# Editing a minibinder against head decoration protein

A phenylalanine stands out from one strand of bacterial head decoration protein, in a hydrophobic patch beside an exposed strand edge. The 70-residue minibinder studied here began with a strand along that edge and a helix across the phenylalanine. No binder was made or assayed, and all structures and binding effects are computed predictions.

Target sequence: MSINLGITKLTDIEPYNDIFPGLHPTMEVSEIVILSGQNLKRGACLGQINAEANPNNGKYTLWDEDSTDGSEVICGILGCDVDATIADGKGFMYVHGEFLKSGLSAGHEIIPGVYNNGSIVIKEDK

Starting binder: SPNRFPVDVHPRIRKGPDGKEVPSYYVEMRPPEGPDEYFDMDAPDFQRDMLEAMEEARRVAEEERRRRQQ

The predicted pose of the binder on its target:
């Protein structure tokens, strides 16, 4: 493999609203529905409501470790602001990747670590 | 998954409202069919533009699958 693929090196700059470490692998995005009653910003950690009897089954909400509806398990990082205050909102999320804690939000204090069977890695800022 | 699309997130430098250089990002989305697309994360229409592109990429991928089954 040639090292001269024309890829520009990441310059050292001070991040602003940075949720990504420097060099990181290709990620994937998925379309999602954010449950009404929330106004979420890019970088919100998301859990999915996962219960067939729940009328909101399949919708996403802010990750909160005290939840009991499935959203206590992180499954993605919100990729755009979504104002779902009045009604469900469409958005997209990163379904795997490496992220900096300082750019993320959740319903609780986020502890850096490896989540979701290795697909989501949350790192301390440097 | 048929609704997952590979992306790369690229850092870049932009000018903020006070004229100072600040870090930002743009998203490169590579659909299986058609040209790569690029989205400014700080653009006011970023959400809408990303979602429209993802919906179009899904539609095109479905059409290609149907065509291949003929």
């Amino acid at each position: 493999m040639s090292i001269n693929l024309g890829i520009t090196k990441l310059t050292d700059i001070e991040p602003y609203n940075d949720i990504f470490p420097g060099l990181h692998p290709t990620m994937e995005v998925s379309e999602i529905v954010i449950l009404s009653g929330q106004n979420l910003k890019r970088g919100a950690c998301l859990g999915q409501i996962n219960a067939e009897a729940n009328p909101n089954n399949g919708k996403y909400t802010l990750w909160d470790e005290d939840s009991t509806d499935g959203s206590e398990v992180i499954c993605g990082i919100l990729g755009c602001d979504v104002d779902a205050t009045i009604a469900d909102g469409k958005g997209f999320m990163y379904v795997h990747g490496e992220f900096l804690k300082s750019g993320l939000s959740a319903g609780h204090e986020i502890i850096p670590g490896v989540y979701n069977n290795g697909s989501i890695v949350i790192k301390e800022d440097k | 998954s048929p609704n997952r699309f590979p992306v790369d997130v690229h850092p870049r430098i932009r000018k903020g409202p006070d004229g100072k250089e600040v870090p930002s990002y743009y998203v490169e989305m590579r659909p299986p069919e058609g040209p790569d697309e690029y989205f400014d994360m700080d653009a006011p229409d970023f959400q809408r533009d990303m979602l429209e592109a993802m919906e179009e990429a899904r539609r095109v991928a479905e059409e290609e699958r149907r065509r291949r089954q003929q």

Each trial edited the parent, the best design up to that point. Edits travelled together, so their individual effects could only be inferred. Residues belong to the binder unless marked as the target's.

## Trial 1: V7I + P17D + M41P

V7, in the first strand, paired its backbone with target M27 and nestled against target V29 and Y94. Loop residue M41 hydrogen-bonded through its backbone to target R42, while P17 had no lasting contact. The edits were predicted to impair binding severely. No reliable pose emerged; isoleucine may have crowded the strand, or proline distorted the loop.

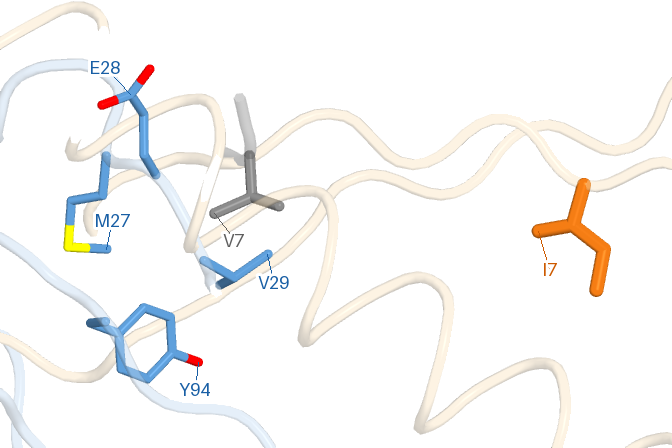
V7I overlaid on the parent's pose near target M27, V29 and Y94, with the old side chain gray, the new orange and target residues blue. Throughout, dashed lines are the polar contacts of just the one model drawn; a bond that most other predictions lack is treated as absent in the text.

## Trial 2: P6A + P23I

P6 grazed target T26, M27 and E28, and P23, in the second strand, rested on target Y16. Predicted binding was greatly impaired. The variant could not be placed with confidence, perhaps because the prolines had helped shape the strands.

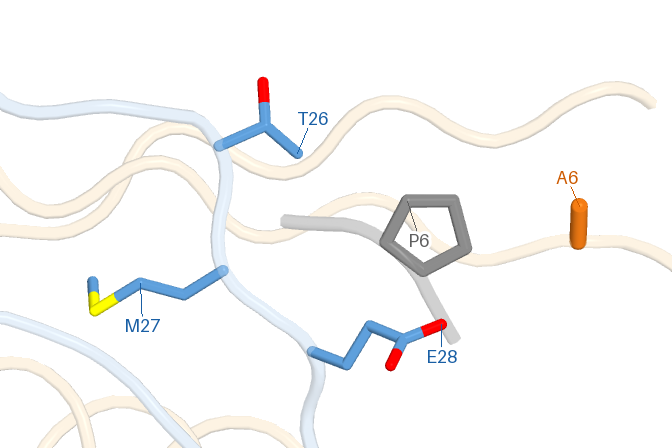
P6A overlaid on the parent's pose beside target T26, M27 and E28.

## Trial 3: P6N + Q47R

P6 only skimmed the target, whereas helix residue Q47 lay against target C80 and hydrogen-bonded to the backbone of target K90. This pair was predicted to improve binding and was carried forward. R47 kept both interactions, N6 settled against target T26, and R30 gained a hydrogen bond to that threonine, although Y25 lost its packing with target D18. Asparagine may have suited this polar spot better than proline.

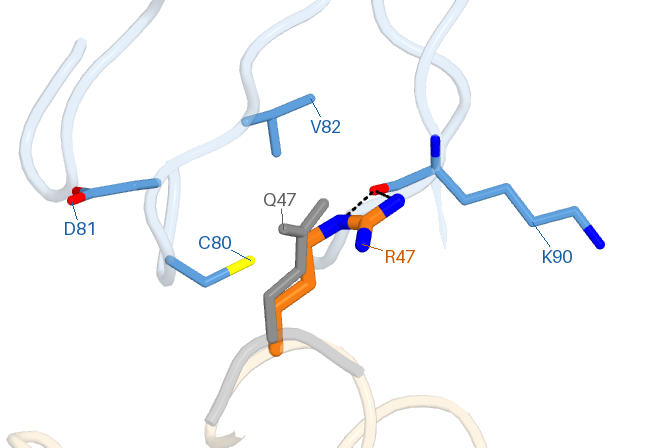
Q47R among target C80, D81, V82 and K90.

## Trial 4: R4Y + Y26H + M41L

In the strands, R4 lay across target E28 and V95, and Y26 touched target I7. M41 held target R42. The substitutions were predicted to impair binding heavily. Y4 added contact with target S30, but H26 disengaged and L41 lost the backbone hydrogen bond. Removing a positive charge beside target E28 may also have been costly.

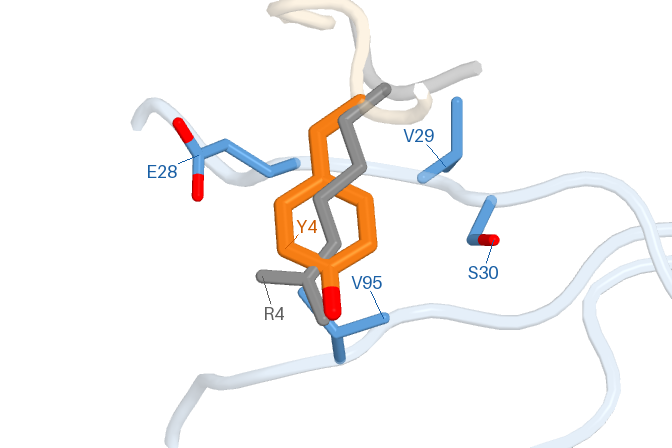
R4Y beside target E28, S30 and V95.

## Trial 5: N6R + D42N + R47Q

N6 contacted target T26, loop residue D42 brushed target R42, and R47 bridged target C80 and K90. A large impairment of binding was predicted. The pose shifted, yet R6 and Q47 preserved their contacts and N42 hydrogen-bonded to target R42, so the local interactions left the result unexplained.

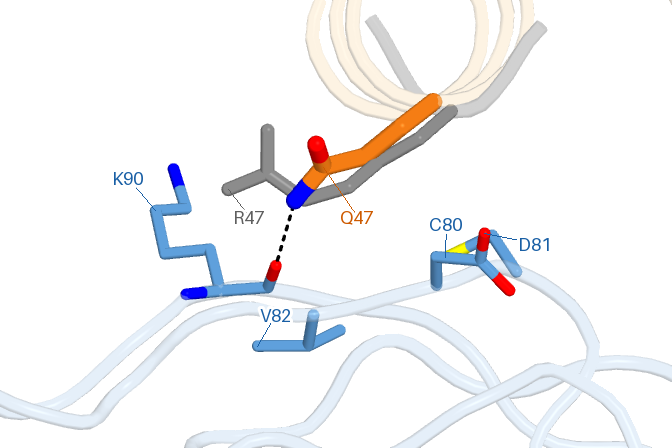
R47Q near target C80, V82 and K90.

## Trial 6: V9L + R47M

V9, in the first strand, sat among target F20, M27 and Y94, while R47 reached target C80 and K90. Together the edits were predicted to impair binding sharply. No dependable pose was found. Leucine may have overfilled the hydrophobic recess, and methionine could not reproduce arginine's hydrogen bond.

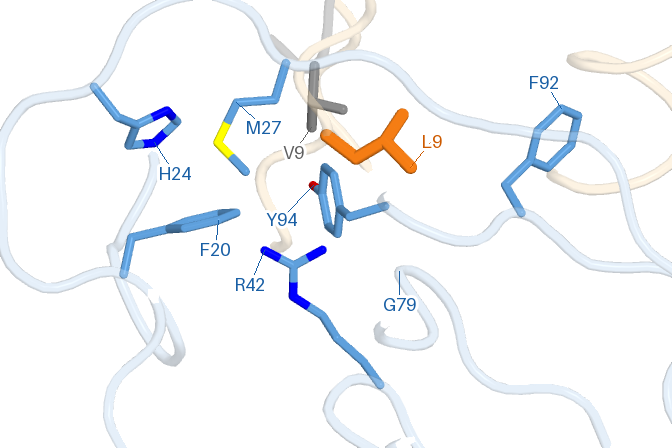
V9L with target F20, M27 and Y94.

## Trial 7: F5L + R47M + L51R

F5 paired its backbone with target V29. On the helix, R47 met target C80 and K90, and L51 covered target K90 and G91. Binding was predicted to be much impaired. The binder adopted another pose, with L5 detached, M47 against target R42, C80 and F92, and R51 making only glancing contact. Arginine plausibly made a poor neighbour for the target lysine.

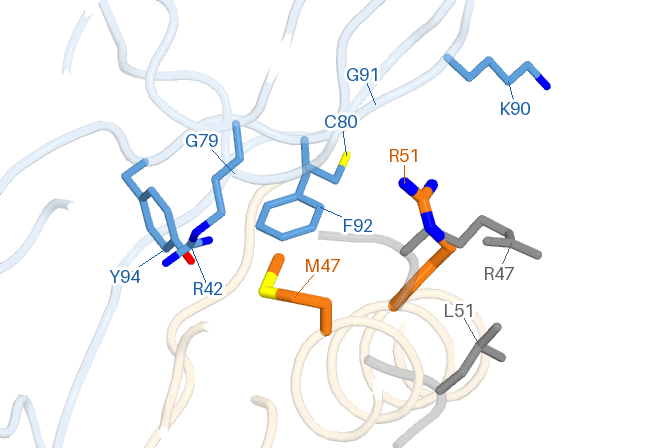
R47M and L51R near target C80, K90 and F92, with the parent superposed.

## Trial 8: Y38R + R47F

Y38, in the third strand, lightly touched target S2 and I3; R47 donated its hydrogen bond to target K90. The pair was predicted to impair binding profoundly, leaving no credible pose. A rigid ring without a donor may have been a poor substitute for arginine.

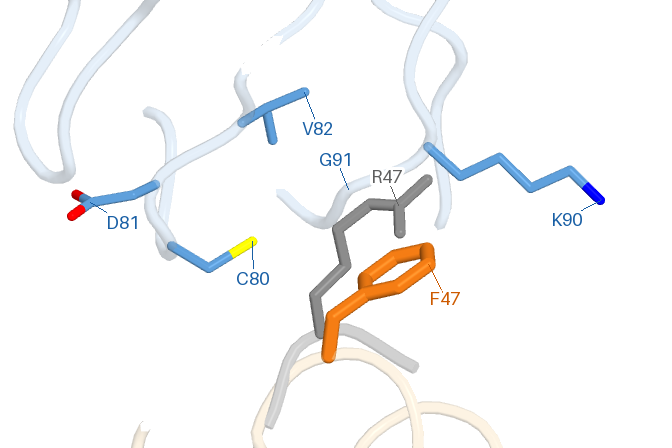
R47F beside target C80, V82 and K90.

## Trial 9: I13L + Y25W

I13, in the first strand, touched the target's own I13. Y25, in the second, contacted target F20 and hydrogen-bonded to the backbone of target Y16. Predicted binding was essentially unchanged, and the parent was retained. L13 lost contact and W25 leaned on target Y16 without the hydrogen bond. A new salt bridge from R4 to target E28 may have compensated.

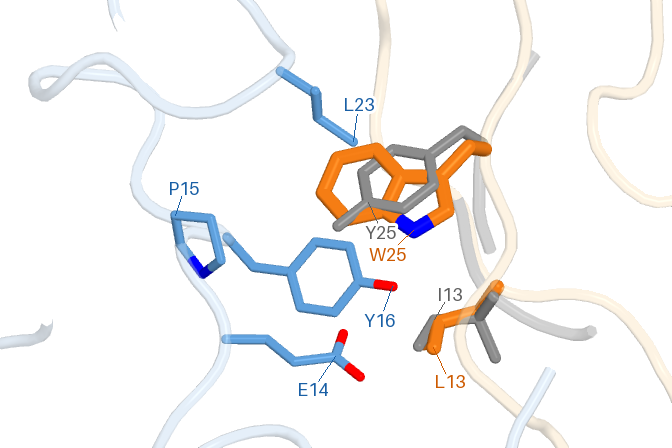
Y25W and I13L near target P15, Y16 and L23, with the parent superposed.

## Trial 10: I13V + Y25F

Again I13 started against target I13, and Y25 against target Y16 and F20. These edits were predicted to impair binding. In a different pose, V13 was free and F25 paired its backbone with target V29, formerly the partner of F5. Phenylalanine, lacking both tyrosine's hydroxyl and tryptophan's breadth, may have held the original position less well.

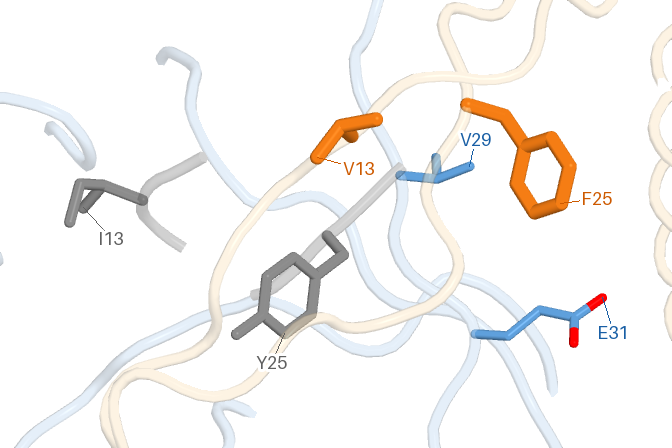
Y25F and I13V with target V29 and E31, the parent superposed.

## Trial 11: E55Q + E56D

On the helix, E55 lay near the similarly charged target E31, and E56 had no persistent partner. No appreciable change in binding was predicted, so neither edit was kept. Q55 replaced the repulsion with a hydrogen bond, but I13 lost its contact and D56 remained free. The repulsion had apparently been a minor liability.

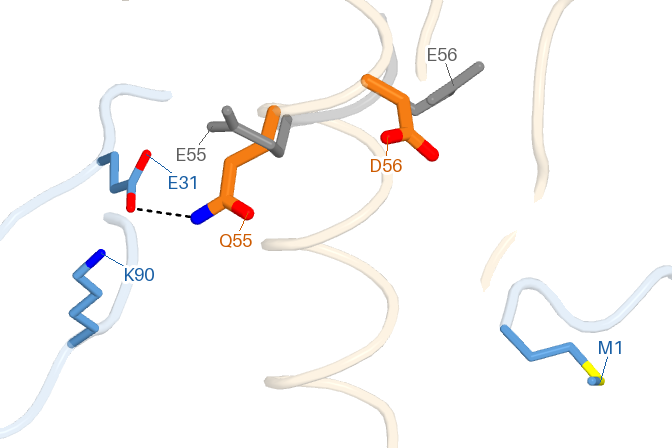
E55Q and E56D with target M1, E31 and K90.

## Trial 12: P11E + R58E

P11, in the first strand, grazed target L10 and P15, and helix residue R58 formed a salt bridge with target E31. The edits were predicted to impair binding drastically. No pose was convincing, plausibly because the charge reversal turned attraction to target E31 into repulsion.

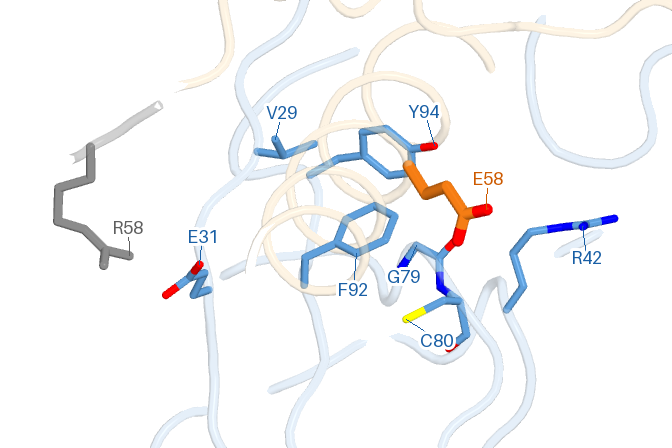
R58E overlaid on the parent's pose near target V29 and E31.

## Trial 13: D8E + R47L

D8, in the first strand, hydrogen-bonded to target T26, while R47 engaged target C80 and K90. Severely impaired binding was predicted. The binder docked differently, with E8 at target N4 and L47 at target F92. Glutamate may have been too long for the old hydrogen bond, and leucine's side chain could form none.

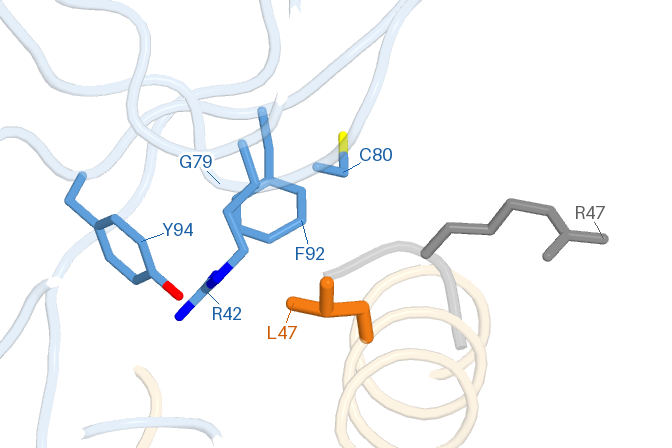
R47L near target R42, C80 and F92, with the parent superposed.

## Trial 14: F46I + L51Q

F46 covered target C80 and F92, and L51 lay over target K90 and G91. This combination was predicted to impair binding greatly. Neither replacement held contact in the resulting pose, suggesting that the helix had depended on its broad nonpolar face.

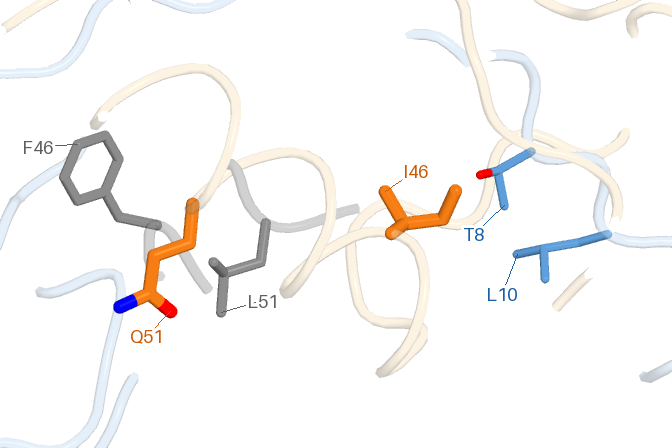
L51Q and F46I with target T8 and L10, the parent superposed.

## Trial 15: V7M + E55V

V7 fitted among target M27, V29 and Y94, and E55 neighboured target E31. Predicted binding was strongly impaired. The pose shifted: M7 kept the backbone bond to target M27 but lost its packing there, and V55 scarcely reached target E31. Since removing the charge at 55 had been tolerated earlier, the longer methionine was the likelier cause.

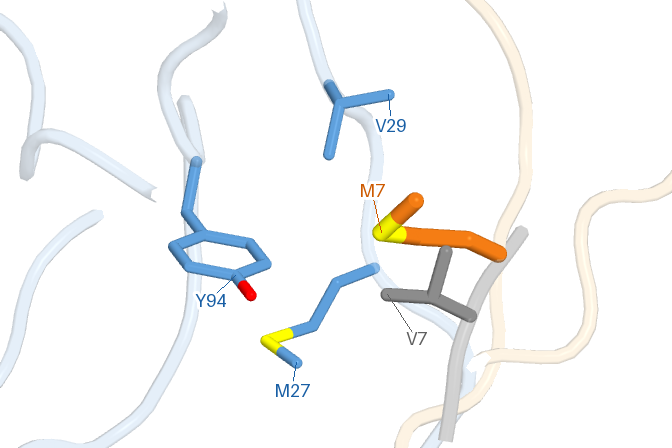
V7M among target M27, V29 and Y94.

## Trial 16: R12Y + G16K + Y25W

In the first strand, R12 touched target I7 and G16 had no regular contact; Y25 met target Y16 and F20. The set was predicted to improve binding and became the parent. W25 lay against target F20, and R4 gained a salt bridge with target E28. Neither Y12 nor K16 engaged the target steadily. Because Y25W had appeared in a neutral trial, its companions may have contributed indirectly.

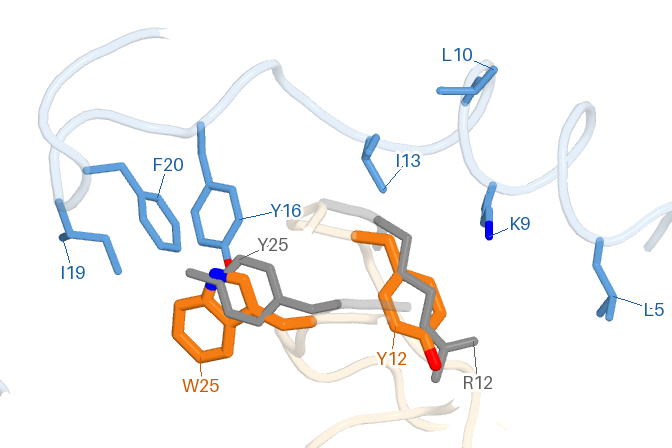
Y25W and R12Y with target L5, Y16 and F20.

## Trial 17: D8N + E28R

D8 hydrogen-bonded to target T26, including its backbone, while the binder's E28, in the second strand, had no stable partner. An improvement in binding was predicted, and both edits were kept. N8 still bonded to target T26, though not its backbone, and R28 stayed free. N3 gained backbone pairing with target E31, and Y12 and Y26 reached target L5. Shedding negative charge may have helped against this acidic target.

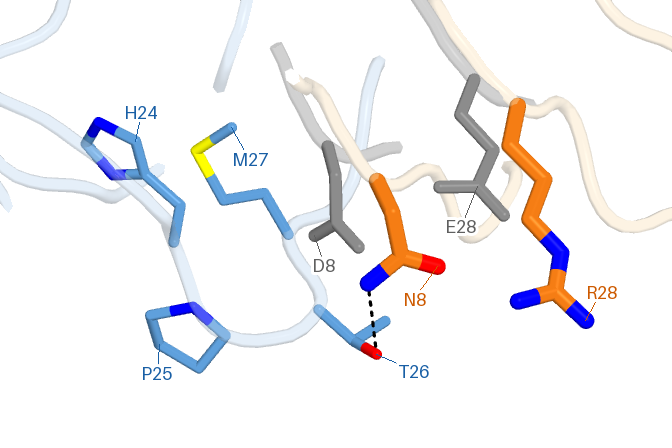
D8N and E28R near target P25, T26 and M27.

## Trial 18: V7H + P23S

V7 occupied its niche between target M27, V29 and Y94, and P23 rested on target Y16. The pair was predicted to impair binding badly. H7 reached target F92 but lost packing with target M27, S23 disengaged, and Y38 lost its backbone pairing with target I3. A bulky polar ring probably suited the hydrophobic niche poorly.

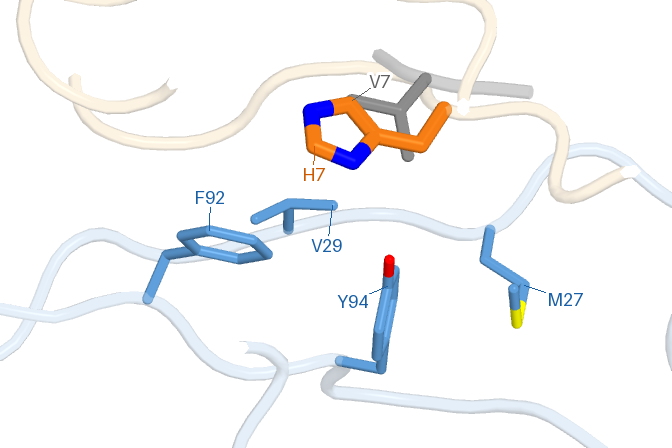
V7H among target M27, V29, F92 and Y94.

## Trial 19: Y12I + R47A

Y12 lay on target I3 and L5, and R47 spanned target C80 and K90. The edits were predicted to impair binding severely. I12 only brushed target I13, while A47 kept target C80 but lost the hydrogen bond. As the pose shifted, V7 left target V29 and V9 left target Y94, suggesting that the larger side chains had steadied the arrangement.

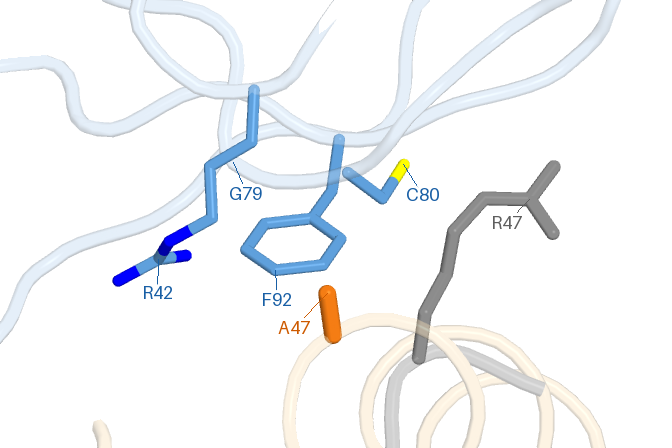
R47A near target R42, C80 and F92, with the parent superposed.

## The resulting design

The best design came from trial 17 and carried P6N + D8N + R12Y + G16K + Y25W + E28R + Q47R. It was predicted to improve binding greatly over the starting binder, with a confidently modelled interface.

Final binder: SPNRFNVNVHPYIRKKPDGKEVPSWYVRMRPPEGPDEYFDMDAPDFRRDMLEAMEEARRVAEEERRRRQQ

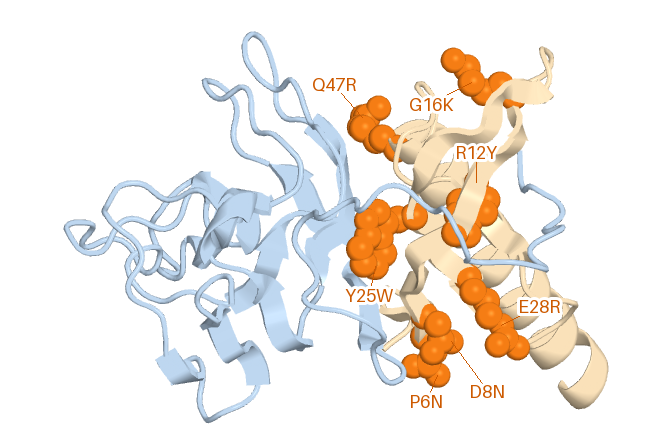
The final complex, with the target pale blue, the binder pale orange and side chains differing from the start as orange spheres.

## What the target wants from a binder

The predictions favored a strand whose positions 3, 5 and 7 paired with the backbone of target E31, V29 and M27. Compact valines at 7 and 9 fitted the surface formed by target F20, M27 and Y94, and asparagines at 6 and 8 suited target T26. Aromatics at 12, 26 and 38 covered target L5, while P23 and a tyrosine or tryptophan at 25 met target Y16.

On the helix, the favored arrangement placed hydrophobic F46, M50 and M54 over target F92, with L51 alongside and a long hydrogen-bond donor, preferably arginine, at 47. Arginines at 4 and 58 complemented target E28 and E31.

The predictions disfavored larger residues at 7 or 9, nonpolar ones at 47, polar ones at 51, an acid at 58, and replacement of P23 or M41. Each warning rested on combined edits, so those that recurred, at 7 and 47, carried the most weight.